# Side-chain requirements of a minibinder for ficolin-2

The starting design is a helical minibinder of 64 residues, modelled against ficolin-2 from Aplysia californica. The target sequence used here may represent a single domain of that protein.

Target sequence: MIASLTNWHYVLLCLQRRASAAVDFFRVWADYKNEFGDLSGNFWLGLEKVHQLTNQAIAYCSHHQGIYELRIDMKYQGKDYNANYNKFLLYGESVNYRIQITGFSGNARDSMAHHNGRAFSTKDRDNDSISSTNCAKKYHGAWWYKSCHEVNLNGAWGSTESSKGLIWKGVSGYSNSVSFSEMKIRPFAK

Starting design: MSAEQTYLILLFKQALADPKISKKMRRLANKFLRLSKKRDLSEEELEAYEAEFMEIAEEDAKAQ

Here is the predicted structure of the unmutated complex.
């Protein structure tokens, strides 16, 4: 039951929300770097802000560990799924916002393990692991693509085309989409 | 400006975007954001605002 009080529910800074088709997520590097969408609905906070928060900023604040936790909430076929990571950070633009994401718990299977250490890619900036394919163009999204993905939460809203939807392997499979996603962070409390 | 202050600015802006925001949380958010436009806050001030945010958020969760 999501109504129970957990430390994640009420102190989390949202990085991404998908709740409807209202905002197009098939966007360029500049938009993913900076921000887009609507804070009250569907939006992306911006890679540069997340990098600054997770990498440099915590080192200056009163002995916080400098580690952020990430929580991802999803809905699929009327059920709630979550993935939680005790360590989350983005490196800077000079290394294409490479992600570190470890310390998994939750009921959504650890499909981000596939993406750990990878660079971010958009349709106009291909940093994935496949030289012959732009994963972001092929799967209509933007993510820390490898060859290409097990997670595609910035994908095509509602798509049932293979691998193009809002995908979390182990939740939606590759031919369907989650009907809600929200990515949230907080500083580790110790 | 510190990273903790930046984090709280973003957090309070997101709280204000929620149409179901409580009156207590709206007041705290507006107070913090207004002050942040004027100056950098100390670590002690930031910790106090963070604690009050958490307290109100817990109260709001119970009311639902």
């Amino acid at each position: 039951m999501i109504a129970s009080l957990t430390n994640w529910h009420y102190v989390l800074l949202c990085l991404q929300r998908r709740a409807s088709a209202a905002v197009d997520f098939f966007r360029v590097w500049a938009d993913y770097k900076n921000e887009f969408g609507d804070l009250s609905g569907n939006f992306w906070l911006g890679l540069e802000k997340v990098h600054q928060l997770t990498n440099q900023a915590i080192a200056y604040c009163s002995h916080h560990q400098g580690i952020y936790e990430l929580r991802i909430d999803m809905k699929y076929q009327g059920k709630d799924y979550n993935a939680n990571y005790n360590k989350f950070l983005l490196y800077g633009e000079s290394v294409n916002y490479r992600i570190q994401i470890t310390g998994f718990s939750g009921n959504a299977r650890d499909s981000m393990a596939h993406h750990n250490g990878r660079a971010f890619s958009t349709k106009d900036r291909d940093n994935d692991s496949i030289s012959s394919t732009n994963c972001a163009k092929k799967y209509h999204g933007a993510w820390w693509y490898k060859s290409c993905h097990e997670v595609n939460l910035n994908g095509a809203w509602g798509s049932t085309e293979s691998s193009k939807g809002l995908i979390w392997k182990g939740v939606s499979g590759y031919s369907n989409s989650v009907s809600f996603s929200e990515m949230k962070i907080r500083p580790f409390a110790k | 400006m510190s990273a903790e202050q930046t984090y709280l600015i973003l957090l309070f802006k997101q709280a204000l975007a929620d149409p179901k925001i409580s009156k207590k949380m709206r007041r705290l958010a507006n107070k913090f954001l207004r002050l942040s436009k004027k100056r950098d806050l100390s670590e002690e001030e930031l910790e106090a605002y963070e604690a009050e945010f958490m307290e109100i958020a817990e109260e709001d969760a119970k009311a639902q």

The binder meets the target with its first and third helices. On helix 1, Tyr7, Leu10, Leu11 and Gln14 gather around Leu13, a strand residue of the target, while Ala17 rests against a target loop. On helix 3, Phe53 and Met54 lie against target Val11, Ala57 and Ala61 meet target Tyr10, and Glu43 and Glu47 form hydrogen bonds with target Ser62.

All structures and effects on binding described here are computational predictions, not measurements. Each variant makes one substitution in the running best, initially the starting design, and is compared with it.

## Glu50Ala

Binder Glu50, on helix 3, has no persistent contact with the target. Shortening it to alanine is predicted to be neutral, and the starting design remains the running best. Ala50 also lacks a steady partner. Elsewhere, binder Ala3 gains target Gln56, while binder Met54 and Ala61 lose target Val11 and Tyr10, respectively. The glutamate appears dispensable in this setting.

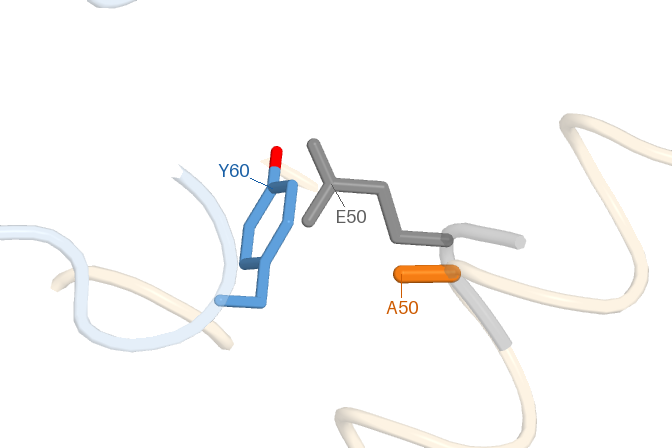
Glu50Ala is shown with the old side chain in gray, the new one in orange and target Tyr60 in blue. In every panel, a dashed line is a polar contact in that particular model; the text follows the consensus of the predictions, so the two can differ.

## Leu10Arg

Binder Leu10, on helix 1, lies against target Leu13 and Lys49. With arginine in its place, predicted affinity falls sharply, and the substitution is discarded. Arg10 reaches the same residues, but the binder shifts: its Tyr7 gains a hydrogen bond to the backbone of target Ile185, and its Ala17 loses target Ser40, among other changes. A long, positively charged side chain probably fits poorly between a leucine and a lysine.

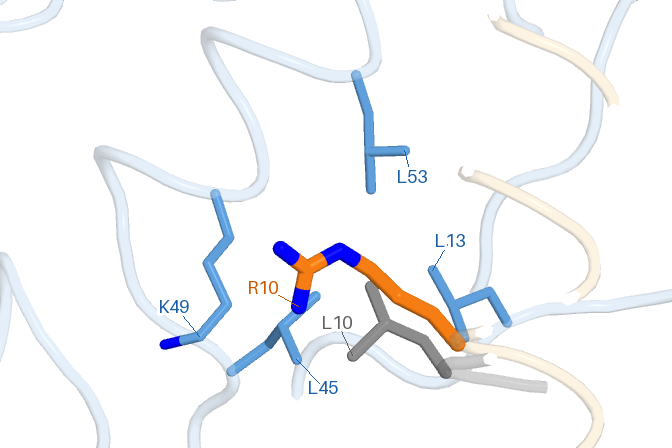
Leu10Arg is shown with target Leu13, Leu45, Lys49 and Leu53.

## Ala17Phe

The methyl group of binder Ala17, on helix 1, touches Leu39 and Ser40 in a target loop. The phenylalanine variant scores below the running best and is not kept. Phe17 meets the same loop residues without adding a partner, and binder Ala61 loses target Tyr10. There may be too little room here for a ring.

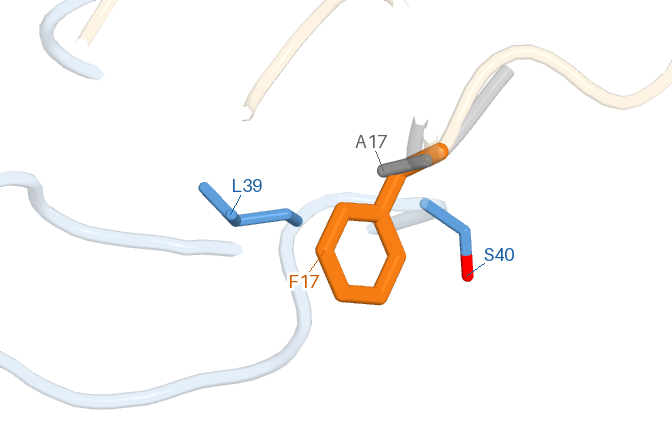
Ala17Phe is shown beside target Leu39 and Ser40.

## Glu4Tyr

Near the start of helix 1, binder Glu4 only grazes target Cys61. Tyrosine leaves predicted affinity essentially unchanged, so the running best stands. Tyr4 lies against target Tyr60 and His64, binder Thr6 gains target Leu53, and binder Glu50 forms a hydrogen bond with target His64. These added contacts bring no evident benefit, perhaps because they lie at the margin of the interface.

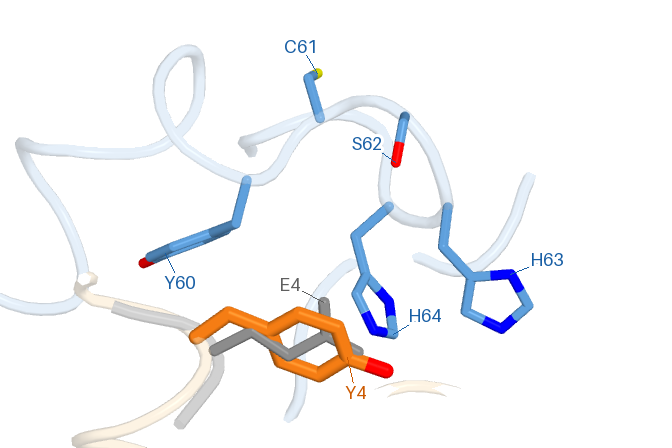
Glu4Tyr is shown with the target segment from Tyr60 to His64.

## Glu43Lys

Binder Glu43, on helix 3, forms a hydrogen bond with the backbone of target Ser62. Reversing its charge with lysine is predicted to be neutral, and glutamate is retained. Lys43 has no lasting target contact. Binder Ala3, Leu11 and Met54 gain target Gln56, Val11 and Tyr10, respectively, while binder Ala61 loses target Tyr10. Either the hydrogen bond contributes little or these adjustments offset its loss.

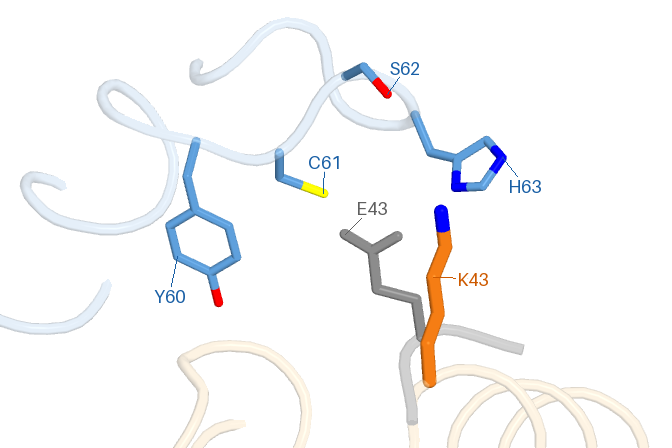
Glu43Lys is shown with target Tyr60, Cys61, Ser62 and His63.

## Tyr7Phe

Binder Tyr7, on helix 1, sits among target Leu13, Leu53, Tyr68 and Pro187 and forms a hydrogen bond with the backbone of target Val11. Substituting phenylalanine, which lacks the hydroxyl, is predicted to be beneficial, and this variant becomes the running best.

Phe7 keeps target Leu13, Tyr68 and Pro187, loses Leu53, and now rests against Val11 without the hydrogen bond. Binder Ala3 also gains target Gln56, and binder Glu58 gains target Tyr10. Burying a hydroxyl strips it of water, and in this largely nonpolar pocket the hydrogen bond may not repay that cost.

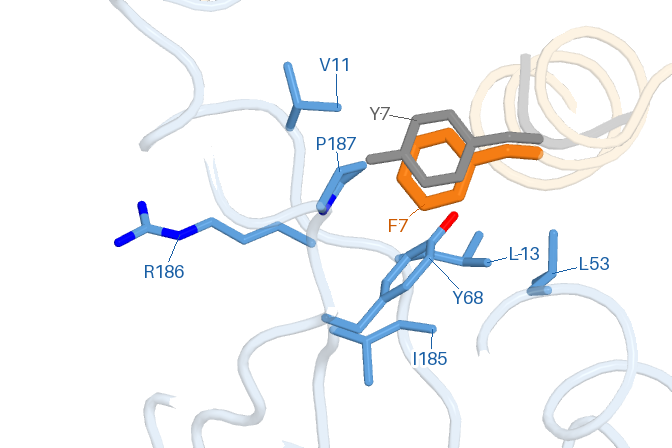
Tyr7Phe is shown among target Val11, Leu13, Leu53, Tyr68 and Pro187.

## Gln14Tyr

Binder Gln14, on helix 1, contacts target Leu13 and Cys14 and forms a hydrogen bond with the backbone of that cysteine. Tyrosine here is predicted to be strongly deleterious and is not carried forward. The variant cannot be placed reliably on the target, so its contacts are unknown. A bulky, rigid ring plausibly cannot reproduce the fit of the glutamine amide against the strand.

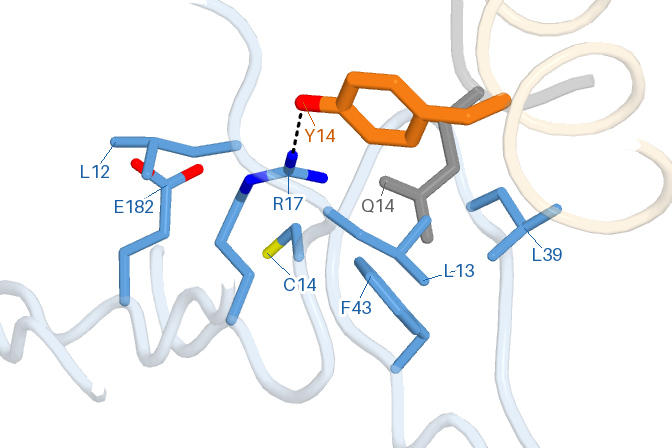
Gln14Tyr is shown with target residues including Leu12, Leu13, Cys14, Leu39 and Phe43.

## Ser2Ile

Binder Ser2 lies in the loop before helix 1 and has no regular partner on the target. The isoleucine variant scores about level with the running best, which keeps its serine. Ile2 does not engage the target either, so the added hydrophobic surface presumably has nothing to cover.

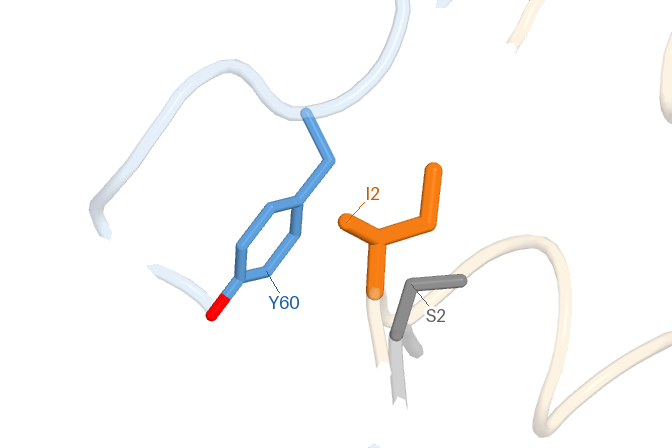
Ser2Ile is shown with target Tyr60.

## Ala17Gln

Glutamine replaces binder Ala17, the helix 1 residue facing target Leu39 and Ser40. Predicted affinity is lower, and alanine stays. Gln17 touches the same residues but forms no hydrogen bond with them. Since a polar side chain and an aromatic one are both unfavorable here, added bulk is a likelier cause than polarity.

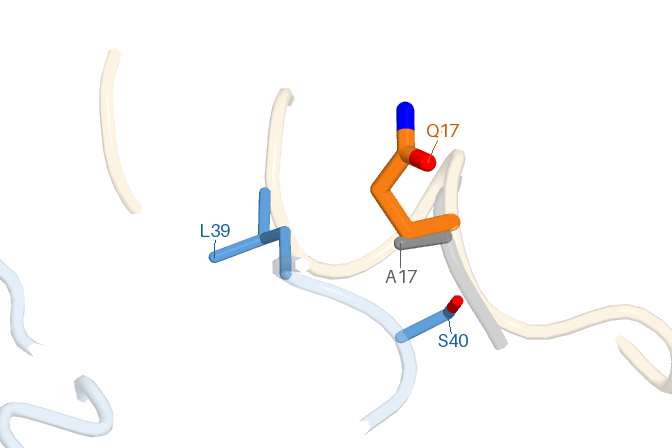
Ala17Gln is shown beside target Leu39 and Ser40.

## Ala17Met

Methionine offers a flexible, nonpolar chain where binder Ala17 meets target Leu39 and Ser40. This variant scores far below the running best and is set aside. Met17 has the same partners as alanine, again suggesting a close approach that suits a small residue. The contacts do not explain why the penalty is so large for methionine.

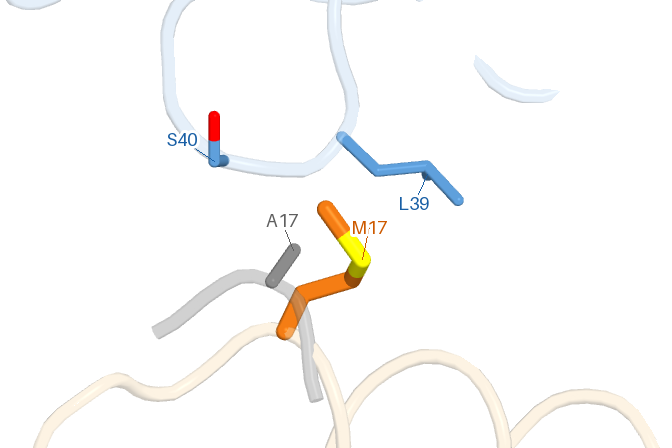
Ala17Met is shown beside target Leu39 and Ser40.

## Leu10Phe

Phenylalanine preserves the hydrophobic character of binder Leu10, which contacts target Leu13 and Lys49 from helix 1. Predicted affinity is much lower, and leucine is retained. Phe10 keeps those partners and also reaches target Leu53, so lost contacts cannot account for the result. Taken with Leu10Arg, it suggests that the site needs the size and branched shape of leucine, and that hydrophobicity alone is insufficient.

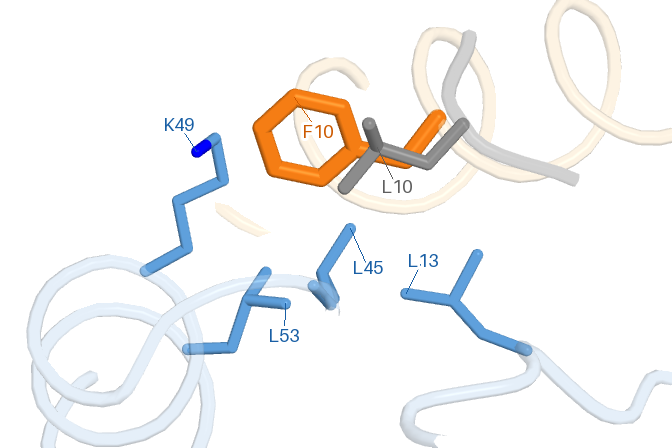
Leu10Phe is shown with target Leu13, Leu45, Lys49 and Leu53.

## Gln14Leu

Leucine replaces binder Gln14, which lies against target Leu13 and Cys14 and bonds to the backbone of the latter. Predicted affinity falls steeply, and the running best is unchanged. No dependable bound arrangement emerges for this variant. Leucine and tyrosine differ considerably in size but both lack the amide, which points to the glutamine's hydrogen bond as the likely requirement.

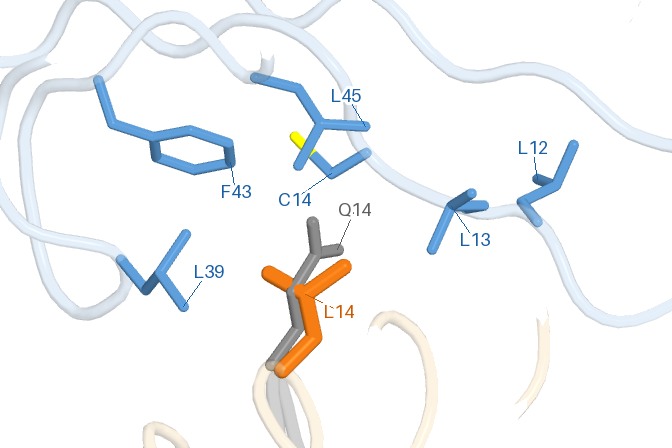
Gln14Leu is shown with target Leu12, Leu13, Cys14, Leu39, Phe43 and Leu45.

## Leu11Tyr

Binder Leu11, on helix 1, touches target Leu13. The change to tyrosine is predicted to be neutral and is not adopted. Tyr11 contacts target Val11 instead, and binder Glu4 and Gln14 gain target Leu5 and Leu39, respectively. On helix 3, binder Met54 loses target Val11, and binder Ala57 and Glu58 lose target Tyr10. Gains along one helix may balance losses along the other.

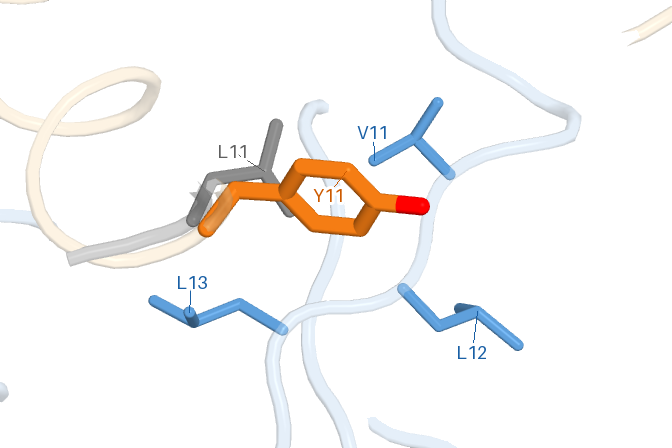
Leu11Tyr is shown with target Val11, Leu12 and Leu13.

## Met54Ala

In the running best, binder Met54 extends from helix 3 to target Asn7 and Val11. Predicted affinity rises when it is shortened to alanine, making Tyr7Phe/Met54Ala the running best. Ala54 retains the contact with target Asn7, while binder Glu50 now lies against target Val11. Removing the long side chain may let helix 3 settle more comfortably, with a neighbor one turn away covering the valine.

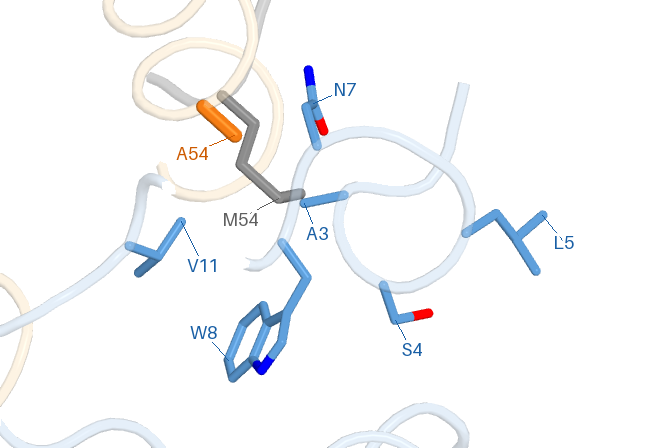
Met54Ala is shown with target residues including Leu5, Asn7, Trp8 and Val11.

## Phe7Leu

Binder Phe7, on helix 1, now contacts target Val11, Leu13, Tyr68, Arg186 and Pro187. Leucine at this position is predicted to be deleterious, so phenylalanine stays. Of those partners Leu7 keeps only Leu13, turning instead toward target Trp8 and Leu53. Binder Thr6, Glu50 and Glu58 also lose their packing against target Leu53, Val11 and Asn7, respectively. The pocket seems to prefer a fully nonpolar ring, which reaches farther than leucine without burying the hydroxyl of tyrosine.

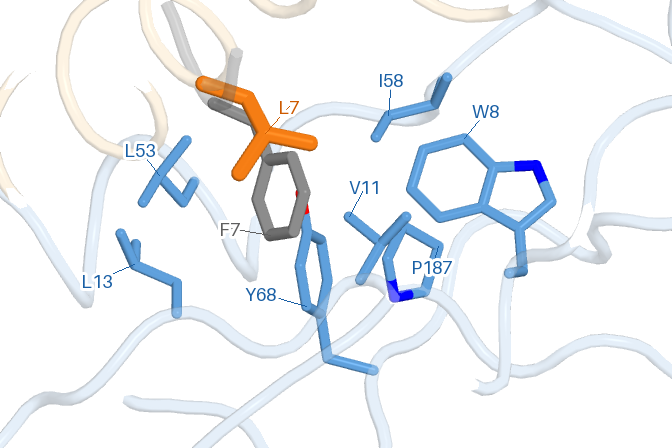
Phe7Leu is shown among target Trp8, Val11, Leu13, Leu53, Tyr68 and Pro187.

## Glu4Pro

Binder Glu4, on helix 1, makes no sustained target contact in the running best. With proline, predicted affinity is about the same, and the substitution is not kept. Pro4 rests against target Ile58 and Tyr60. Proline is often tolerated in the first turn of a helix, and, as with Glu4Tyr, contacts made from this position appear to add little.

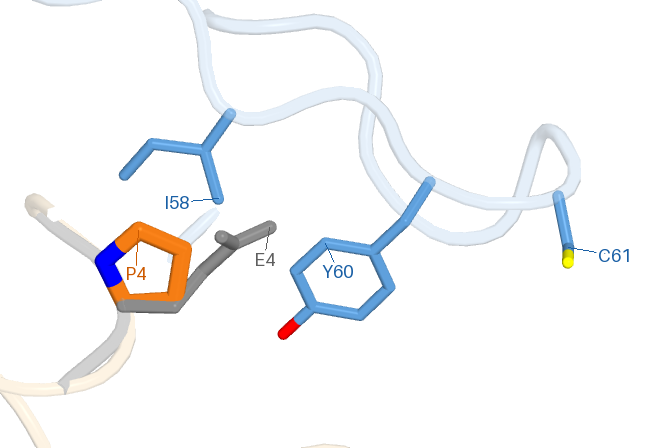
Glu4Pro is shown with target Ile58, Tyr60 and Cys61.

## Thr6Leu

Binder Thr6, on helix 1, touches Leu53 in a target helix. The leucine variant scores on a par with the running best and does not replace it. Leu6 keeps that contact and binder Phe7 also reaches target Leu53, but binder Glu50 loses target Val11. The site apparently accommodates a larger hydrophobic residue without rewarding it.

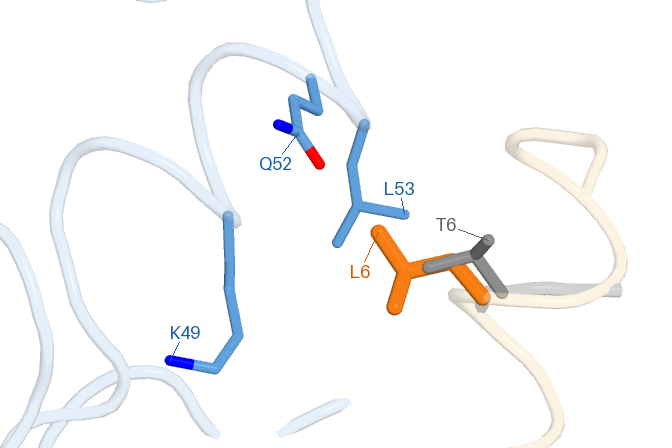
Thr6Leu is shown with target Lys49, Gln52 and Leu53.

## Glu43Pro

In the running best, binder Glu43 on helix 3 only brushes target Cys61 and Ser62. Proline is predicted to be neutral here, and glutamate remains. Pro43 lies against target Tyr60. Together with Glu43Lys, this suggests that the interface depends little on how this position meets the target loop.

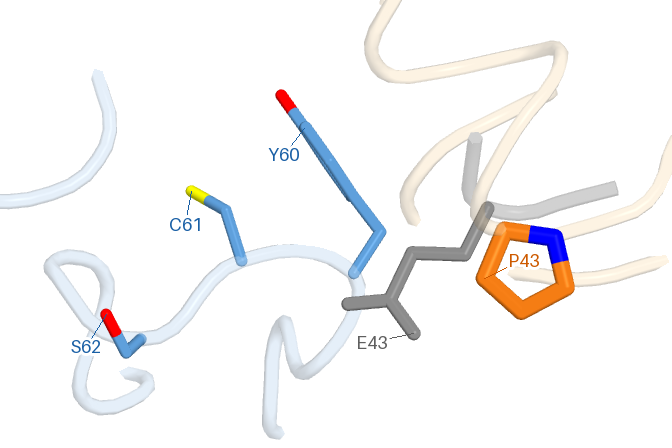
Glu43Pro is shown with target Tyr60, Cys61 and Ser62.

## The final design: Tyr7Phe/Met54Ala

The best design overall is Tyr7Phe/Met54Ala. Its predicted affinity is much higher than that of the starting design, and its interface is modelled with confidence.

Final design: MSAEQTFLILLFKQALADPKISKKMRRLANKFLRLSKKRDLSEEELEAYEAEFAEIAEEDAKAQ

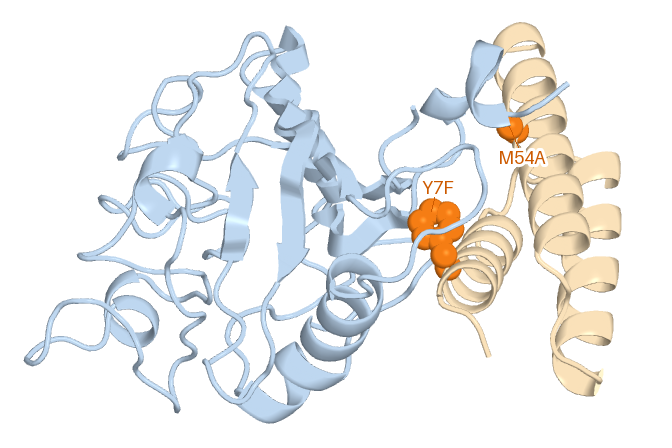
The final complex is shown with the target in pale blue, the binder in pale orange and the Tyr7Phe/Met54Ala side chains as orange spheres.

## What ficolin-2 asks of a binder

The predictions favor a closely fitted helix 1 centered on target Leu13. Binder position 7 does best with phenylalanine, whose nonpolar ring spans target Val11, Leu13, Tyr68, Arg186 and Pro187. Position 10 favors leucine against target Leu13 and Lys49, and position 14 favors glutamine, with its hydrogen bond to the backbone of target Cys14. Position 17 is best kept small, as alanine beside target Leu39.

On helix 3, the predictions favor alanine over methionine at position 54, within a surface where binder Glu50, Phe53, Ala54, Ala57, Glu58 and Ala61 cover target Asn7, Trp8, Tyr10 and Val11. Binder Glu58 also forms a hydrogen bond with target Asn7, although its importance, like that of binder positions 53, 57 and 61, is untested. Binder positions 2, 4, 6, 11 and 43 tolerate the substitutions examined without predicted gain, even where new contacts appear.

The changes to avoid in the binder, on these predictions, are tyrosine or leucine at position 7, a long cationic or aromatic residue at position 10, loss of the amide at position 14 and added bulk at position 17.